# Substitutions at a minibinder's interface with AlgB

Target, the alginate biosynthesis transcriptional regulatory protein AlgB from the PVC group: MNDYSNIRVLVVDDEPGIRDSLSAFLDDYGFDAMGCGSTEEARDLMIENTFDVCVVDLRLPGLSGEDLILLASKRFPSQRYIIHTGSISYNLPQELRAIGMRPEHVFHKPVRVLSMLVKRIKELAENPAAQLPLPKLQQAE

Starting design, a 91-residue minibinder: FPVKGGPLSPEWKEELREMARILGPGWGDDDVDKFIEKVNSLRLNKEFILLVFRLAVQNPKPESFYKIQRVLDKRKRGLPVTPEDLASLNQ

Predicted structure:
Amino acid sequence: MNDYSNIRVLVVDDEPGIRDSLSAFLDDYGFDAMGCGSTEEARDLMIENTFDVCVVDLRLPGLSGEDLILLASKRFPSQRYIIHTGSISYNLPQELRAIGMRPEHVFHKPVRVLSMLVKRIKELAENPAAQLPLPKLQQAE
Amino acid sequence: FPVKGGPLSPEWKEELREMARILGPGWGDDDVDKFIEKVNSLRLNKEFILLVFRLAVQNPKPESFYKIQRVLDKRKRGLPVTPEDLASLNQ
Repeated sequence: MNDYSNIRVLVVDDEPGIRDSLSAFLDDYGFDAMGCGSTEEARDLMIENTFDVCVVDLRLPGLSGEDLILLASKRFPSQRYIIHTGSISYNLPQELRAIGMRPEHVFHKPVRVLSMLVKRIKELAENPAAQLPLPKLQQAE
Repeated sequence: FPVKGGPLSPEWKEELREMARILGPGWGDDDVDKFIEKVNSLRLNKEFILLVFRLAVQNPKPESFYKIQRVLDKRKRGLPVTPEDLASLNQ
């Protein structure tokens, strides 16, 4: 059993079944996972806690998940983001690409291979530079 | 003819496909096939896999695929699969 308790993950999803099931899966891998159901609650948790990776549903009460990510990235520049969306045809908007998000940071519901989500969370927590803007130089390999 | 942890019969794969379609009603055949191949790659006891799916299809929910994957992943990793884990599949 791997112990990733030093990697703090926030799951933002207003569907309790999805939120709880995903959080339980991450807990089984030893992540320090917390869940919440709204952008307002997510913001409050981010003020009180330090998260490495936030897994964010796009359809939330109030602000969209995209708006949450954009606002949070300005205030908490060390946090990294994964989108977890039910939108079948979602394309990452330019504003999110501009902060360094890439297609591999988008997971469509239901995620068919949850271990790939675990792998991406670990990669972003261990190498935050994987989600930085690339204005002049491409990431090596 | 099945033995515990023994060879897969073609009928078990077709049963899993049928249950996967129930659990993911928006999935096309390619999506279902990819999911079944992932499940097969775990090399778990097939009676256990069928039990897990049969429990989940009793009350399909959007989170059913995550609960299935969690239970199968725990068994693959040698983590305890509790009665509560199994009960959660049809809740």

The site on AlgB combines a helical face running from Gly17 to Tyr29, the strand residue His84, and a mostly loop segment from Lys109 to Ser115. The binder's helix 4 lies across these, while its helix 2 sits by target Arg112 and Val113. All structures and binding effects here are computed predictions, not measurements.

Each variant is built on and compared with the working design, meaning the best one so far.

## 1. D31M

With D31M, predicted binding goes down sharply. Binder Asp31, in helix 2, forms a salt bridge with target Arg112, and with methionine there the binder cannot be placed reliably on the target. Methionine is longer and uncharged, so losing the charge pair is the likely cause. Asp31 stays.

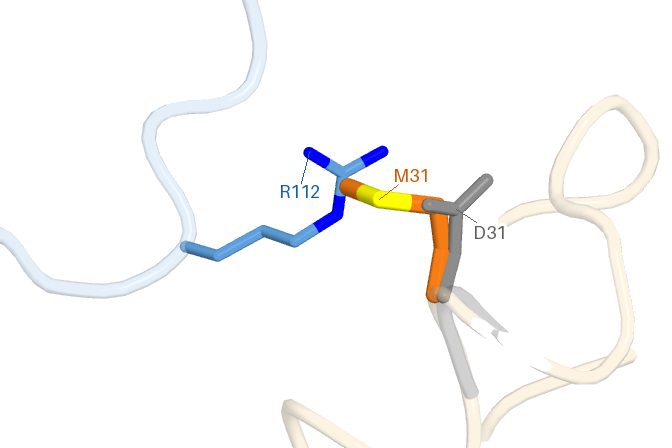
D31M laid onto the earlier pose, with the old side chain gray, the new one orange and target Arg112 blue. These views use one predicted model apiece and draw its polar contacts as dashes; the text counts only contacts that most of the models share.

## 2. Y66A

The prediction for Y66A is a large loss of binding. Binder Tyr66, in helix 4, nestles among target Ile18, His84, Pro110, Val111 and Leu114, and hydrogen bonds to His84 and the Val111 backbone. The alanine variant yields no trustworthy complex. A methyl group presumably leaves this pocket empty and its polar partners unsatisfied, and the substitution is dropped.

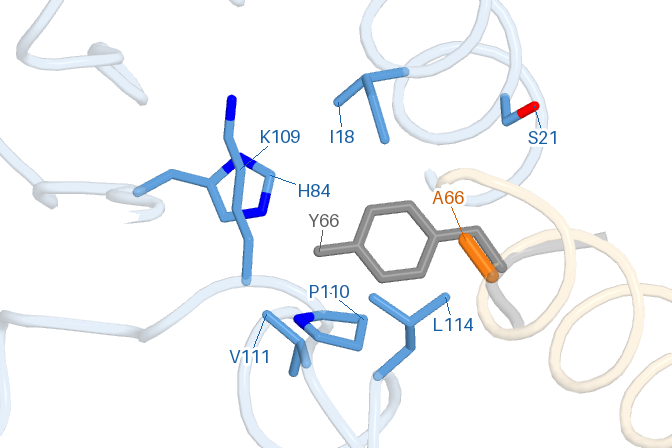
Y66A overlaid on the earlier pose, among target Ile18, His84, Pro110, Val111 and Leu114.

## 3. E63D+F65Y

Together, E63D+F65Y in helix 4 are predicted to disfavor binding. Binder Asp63 keeps the glutamate's contacts with target Gly17 and Ile18 and adds a hydrogen bond to Ser21. Binder Tyr65 rests on target Pro110, as the phenylalanine does.

The contacts do not explain the decline, and either substitution could be responsible. Neither is kept: an added hydrogen bond does not guarantee a better design.

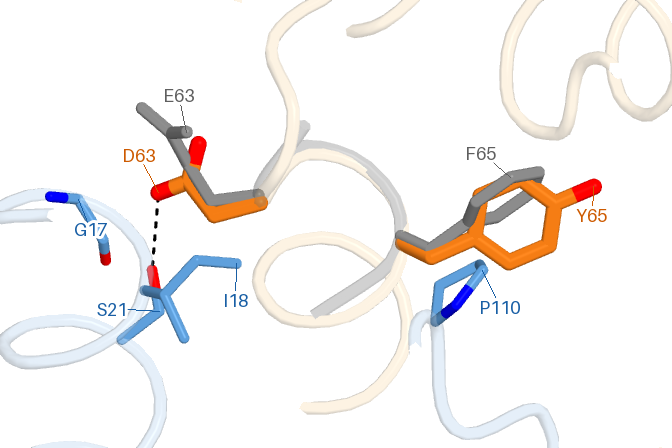
E63D+F65Y with target Gly17, Ile18, Ser21 and Pro110.

## 4. Y66W

For Y66W, the computed consequence is a large loss of binding. No dependable pose emerges to replace the tyrosine's fit against target His84 and Val111. Tryptophan is still aromatic, but it is bulkier and lacks the hydroxyl, which suggests that the pocket needs a particular shape and hydrogen-bond geometry. The working design retains Tyr66.

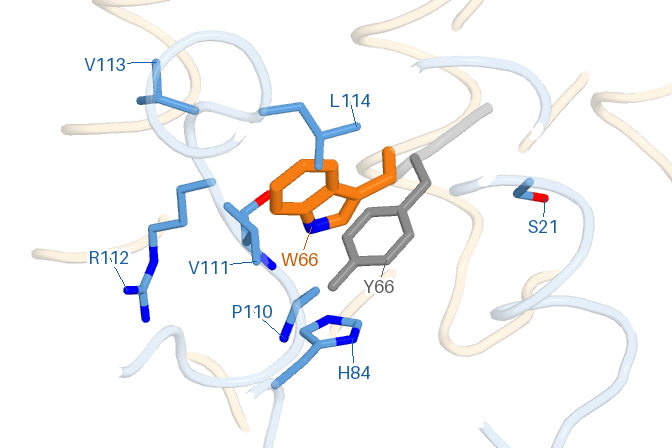
Y66W set onto the earlier pose, beside target Ser21, His84 and Pro110 through Leu114.

## 5. E63I

What happens with E63I is that modelled binding falls steeply. Binder Glu63 lies against target Gly17 and Ile18, which might seem to invite a hydrophobic side chain, yet the isoleucine variant has no convincing placement. Its branched shape may fit poorly, or the position may need polarity, since the variant carrying aspartate does keep a pose. Glu63 stays.

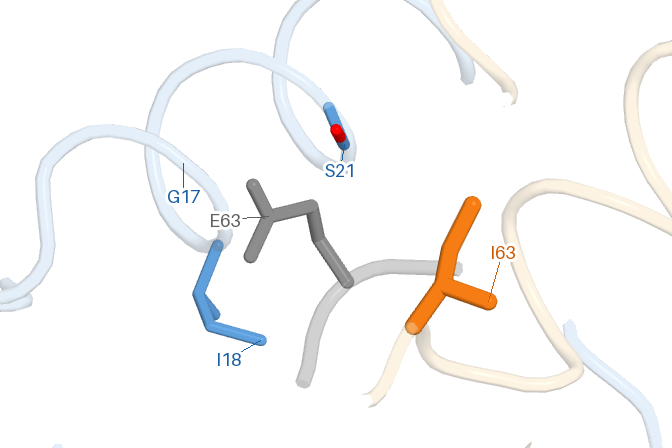
E63I superimposed on the earlier pose, near target Gly17, Ile18 and Ser21.

## 6. K67Y

With K67Y installed, the design is expected to bind about equally well. Binder Lys67, in helix 4, only grazes target Ser21. Tyrosine makes fuller contact with that serine, and binder Tyr66 picks up target Leu22. The extra packing apparently adds little, so the working design keeps its lysine.

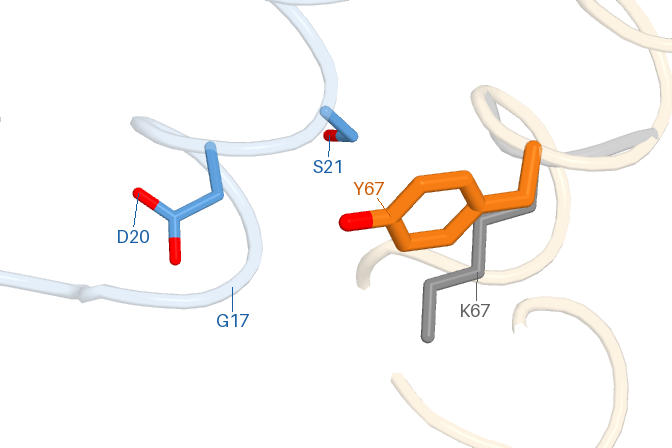
K67Y with target Gly17, Asp20 and Ser21.

## 7. R77E

Predicted binding goes down with R77E. Binder Arg77, far along helix 4, hydrogen bonds to the backbone of target Asp28 and leans on Tyr29. Glutamate does neither and merely brushes target Met1, while binder Asp73 also loses its packing against Tyr29.

A carboxylate cannot donate that hydrogen bond, and it probably sits poorly near the acidic Asp28. The substitution is not kept.

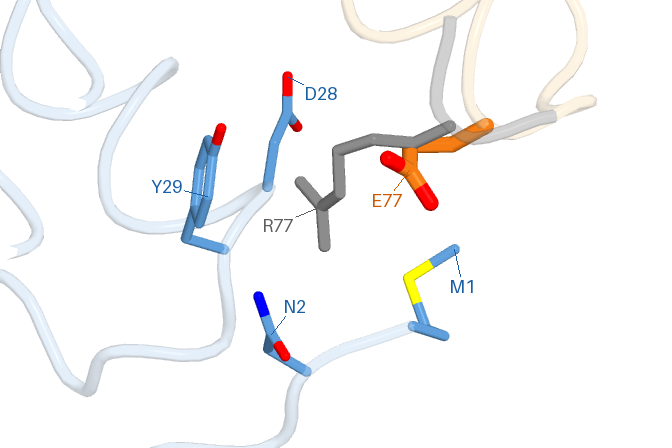
R77E with target Met1, Asn2, Asp28 and Tyr29.

## 8. Y66Q

The computed call for Y66Q is a heavy loss of binding, with no reliable arrangement of the complex. Glutamine can form hydrogen bonds, but it lacks the ring that lies against target Ile18, Pro110 and Leu114. Taken with alanine and tryptophan, it suggests that the pocket needs tyrosine's ring and hydroxyl together. Binder Tyr66 remains.

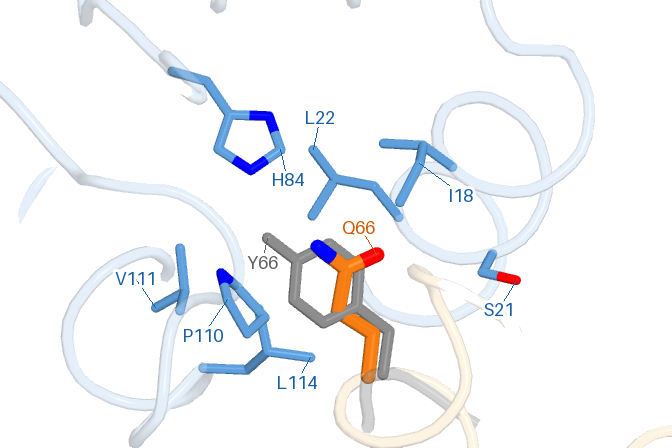
Y66Q laid onto the earlier pose, among target Ile18, Leu22, His84, Pro110, Val111 and Leu114.

## 9. R77I

R77I disfavors binding in the prediction. Isoleucine gives up the arginine's hydrogen bond to the target Asp28 backbone and only skims Met1 and Tyr29. Binder Leu79 gains contact with Asp28, but binder Asp73 again stops packing against Tyr29.

Because a neutral replacement also does worse, charge repulsion cannot be the whole story here. Arginine's reach and hydrogen bonding probably matter, and it stays.

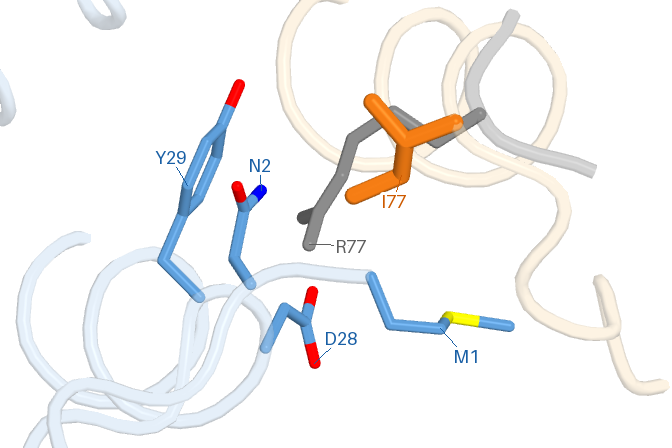
R77I beside target Met1, Asn2, Asp28 and Tyr29.

## 10. K34E+K74R

The modelled consequence of K34E+K74R is a large gain in binding. In helix 2, binder Lys34 has no consistent target partner, whereas Glu34 lies against target Arg112 and forms a salt bridge with it. In helix 4, binder Arg74 keeps the lysine's contact with target Asp28 and adds a salt bridge, for which its broad guanidinium group is well suited.

Both changes improve charge pairing, but their shares of the gain cannot be separated. This variant becomes the working design.

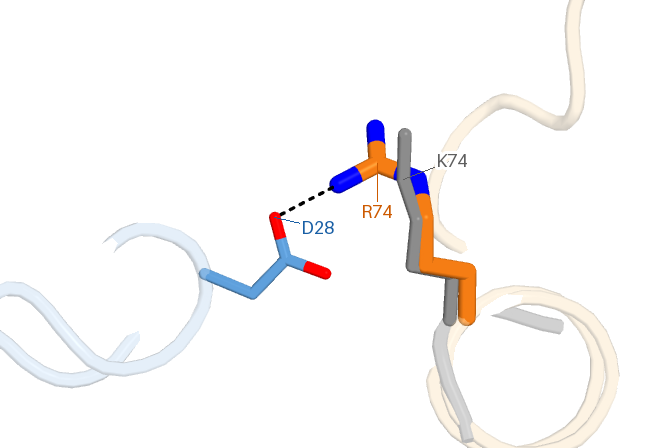
K74R with target Asp28.

## 11. E34R+K67R

What E34R+K67R does to predicted binding is lower it. Binder Arg34 replaces the salt bridge to target Arg112 with a nearby positive charge, and binder Asp31 loses its packing against that same arginine. Binder Arg67 meets target Ser21 more fully than lysine does.

Repulsion at position 34 is the plausible explanation, although this pair does not isolate it. Glu34 and Lys67 are retained.

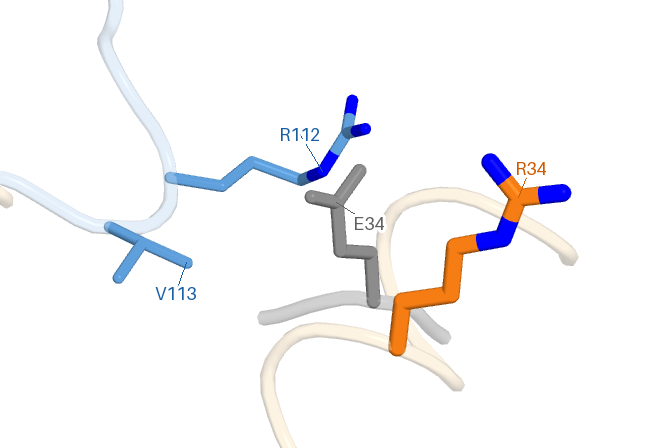
E34R with target Arg112 and Val113.

## 12. R70H+R77Y

With R70H+R77Y installed, the design is expected to be a far poorer binder. In the working design, helix 4 residue Arg70 stretches over target Ala24 and Phe25 and forms a salt bridge with Asp28, while binder Arg77 rests on target Tyr29.

The variant has no credible pose to inspect. Histidine, being shorter and mostly neutral, is unlikely to preserve the bridge, but other replacements of Arg77 are costly on their own, so both substitutions may contribute. Neither carries forward.

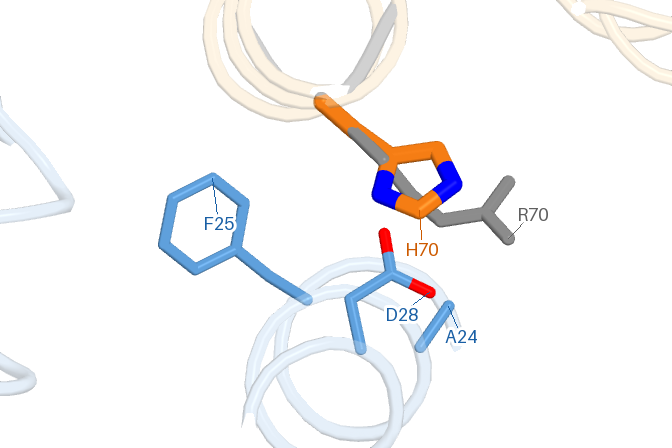
R70H overlaid on the earlier pose, with target Ala24, Phe25 and Asp28.

## 13. Q69E

On making Q69E, computed binding drops sharply. Binder Gln69, in helix 4, touches target Leu114 and hydrogen bonds to the backbone of Val111 and Leu114. Glutamate keeps the Leu114 interactions but loses the bond to Val111.

The side chains are nearly the same shape, but an amide can both donate and accept hydrogen bonds, while a carboxylate only accepts. Losing the donor and burying a charge probably explain the cost. Gln69 stays.

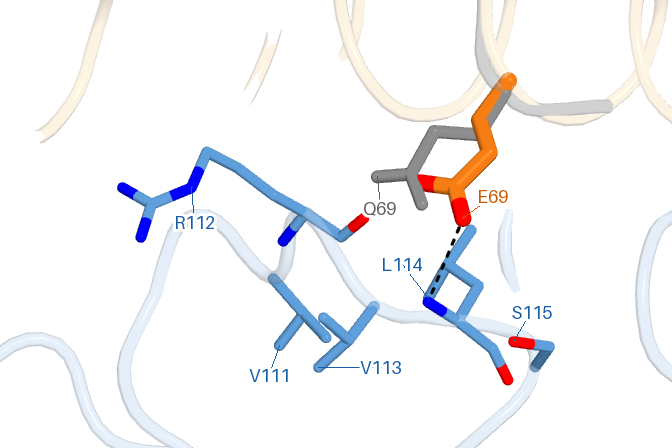
Q69E alongside target Val111 through Ser115.

## 14. K38H

The prediction for K38H is a gain in binding. At this helix 2 position, lysine and histidine both lie against target Val113, so the contacts offer no clear explanation. A compact ring may suit the valine better, or removing a positive charge near target Arg112 may help. His38 joins Glu34 and Arg74 in the working design.

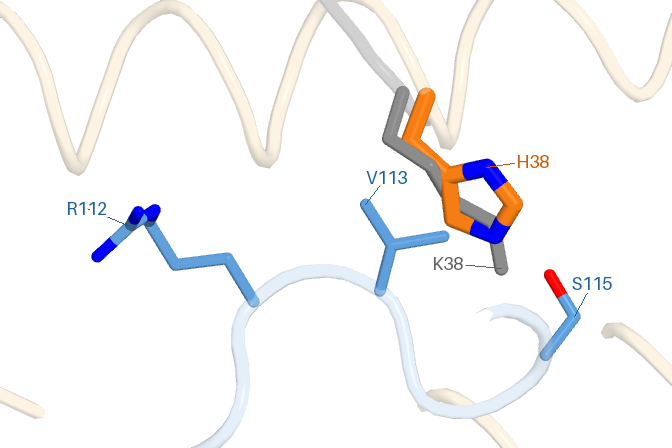
K38H with target Arg112, Val113 and Ser115.

## 15. F65I

F65I in helix 4 is predicted to favor binding. Binder Ile65 contacts target Pro110 just as the phenylalanine does, so no new partner accounts for the result. A smaller aliphatic group may fit the proline more comfortably. That would agree with the decline of the Tyr65 variant, although E63D confounds the comparison. Ile65 is carried forward.

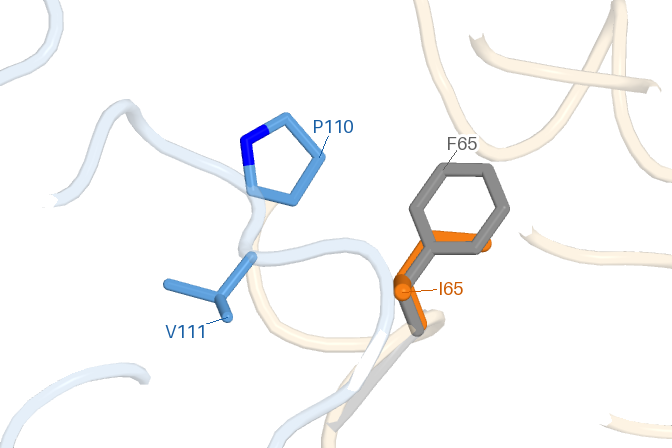
F65I with target Pro110 and Val111.

## 16. Q69F

What happens with Q69F is that expected binding falls a long way. In the current working design, Gln69 hydrogen bonds to the backbone of target Val111, Arg112 and Leu114. Phenylalanine contacts target Phe25, Arg112 and Leu114 but makes none of those bonds. Binder Glu34 also shifts its packing from target Arg112 to Val113, and binder Asp73 loses its hydrogen bond to target Tyr29.

Hydrophobic bulk seems a poor trade for the amide, and the substitution is dropped.

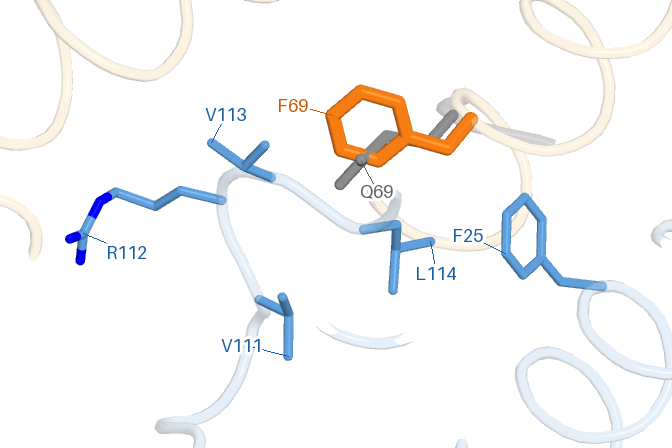
Q69F with target Phe25 and Val111 through Leu114.

## The resulting design

The best design overall carries K34E+K38H+F65I+K74R. It is predicted to bind far better than the start, and its interface is modelled with confidence.

Final sequence: FPVKGGPLSPEWKEELREMARILGPGWGDDDVDEFIEHVNSLRLNKEFILLVFRLAVQNPKPESIYKIQRVLDRRKRGLPVTPEDLASLNQ

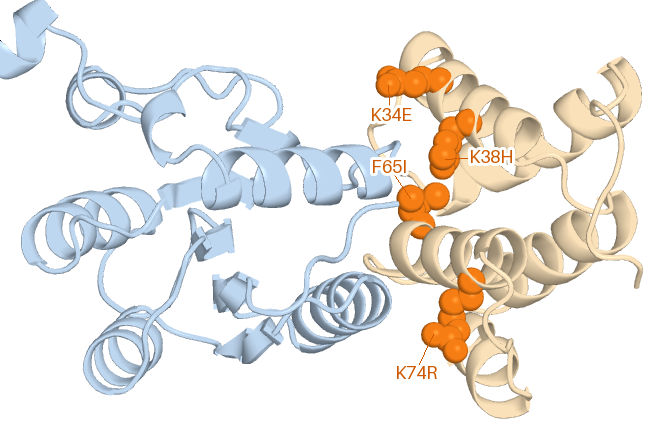
The whole final complex, with the target pale blue, the binder pale orange and side chains that differ from the start as orange spheres.

## What AlgB wants from a binder

At the center of the interface, the predictions favor Tyr66 and Gln69 on the binder's helix 4. The tyrosine fills a largely hydrophobic pocket while bonding to target His84 and the Val111 backbone, and the glutamine's amide engages the target backbone between Val111 and Leu114. Every replacement tried at either position carries a large predicted cost.

Around that center, they favor complementary charge. Binder Asp31 and Glu34 supply acids for target Arg112, and binder Arg70 and Arg74 pair with target Asp28, although the evidence for positions 34, 70 and 74 comes from paired substitutions. Binder position 77 does best with arginine, which reaches the target's Asp28 backbone and Tyr29.

Elsewhere on the binder, the predictions prefer histidine to lysine at 38 and isoleucine to phenylalanine at 65, and they support keeping glutamate at 63. Position 67 takes lysine or tyrosine about equally.

The changes to avoid, by these predictions, are swapping polar interface residues for hydrophobic ones, putting like charges beside target Arg112 or Asp28, and giving up hydrogen bonds to the target backbone for extra packing.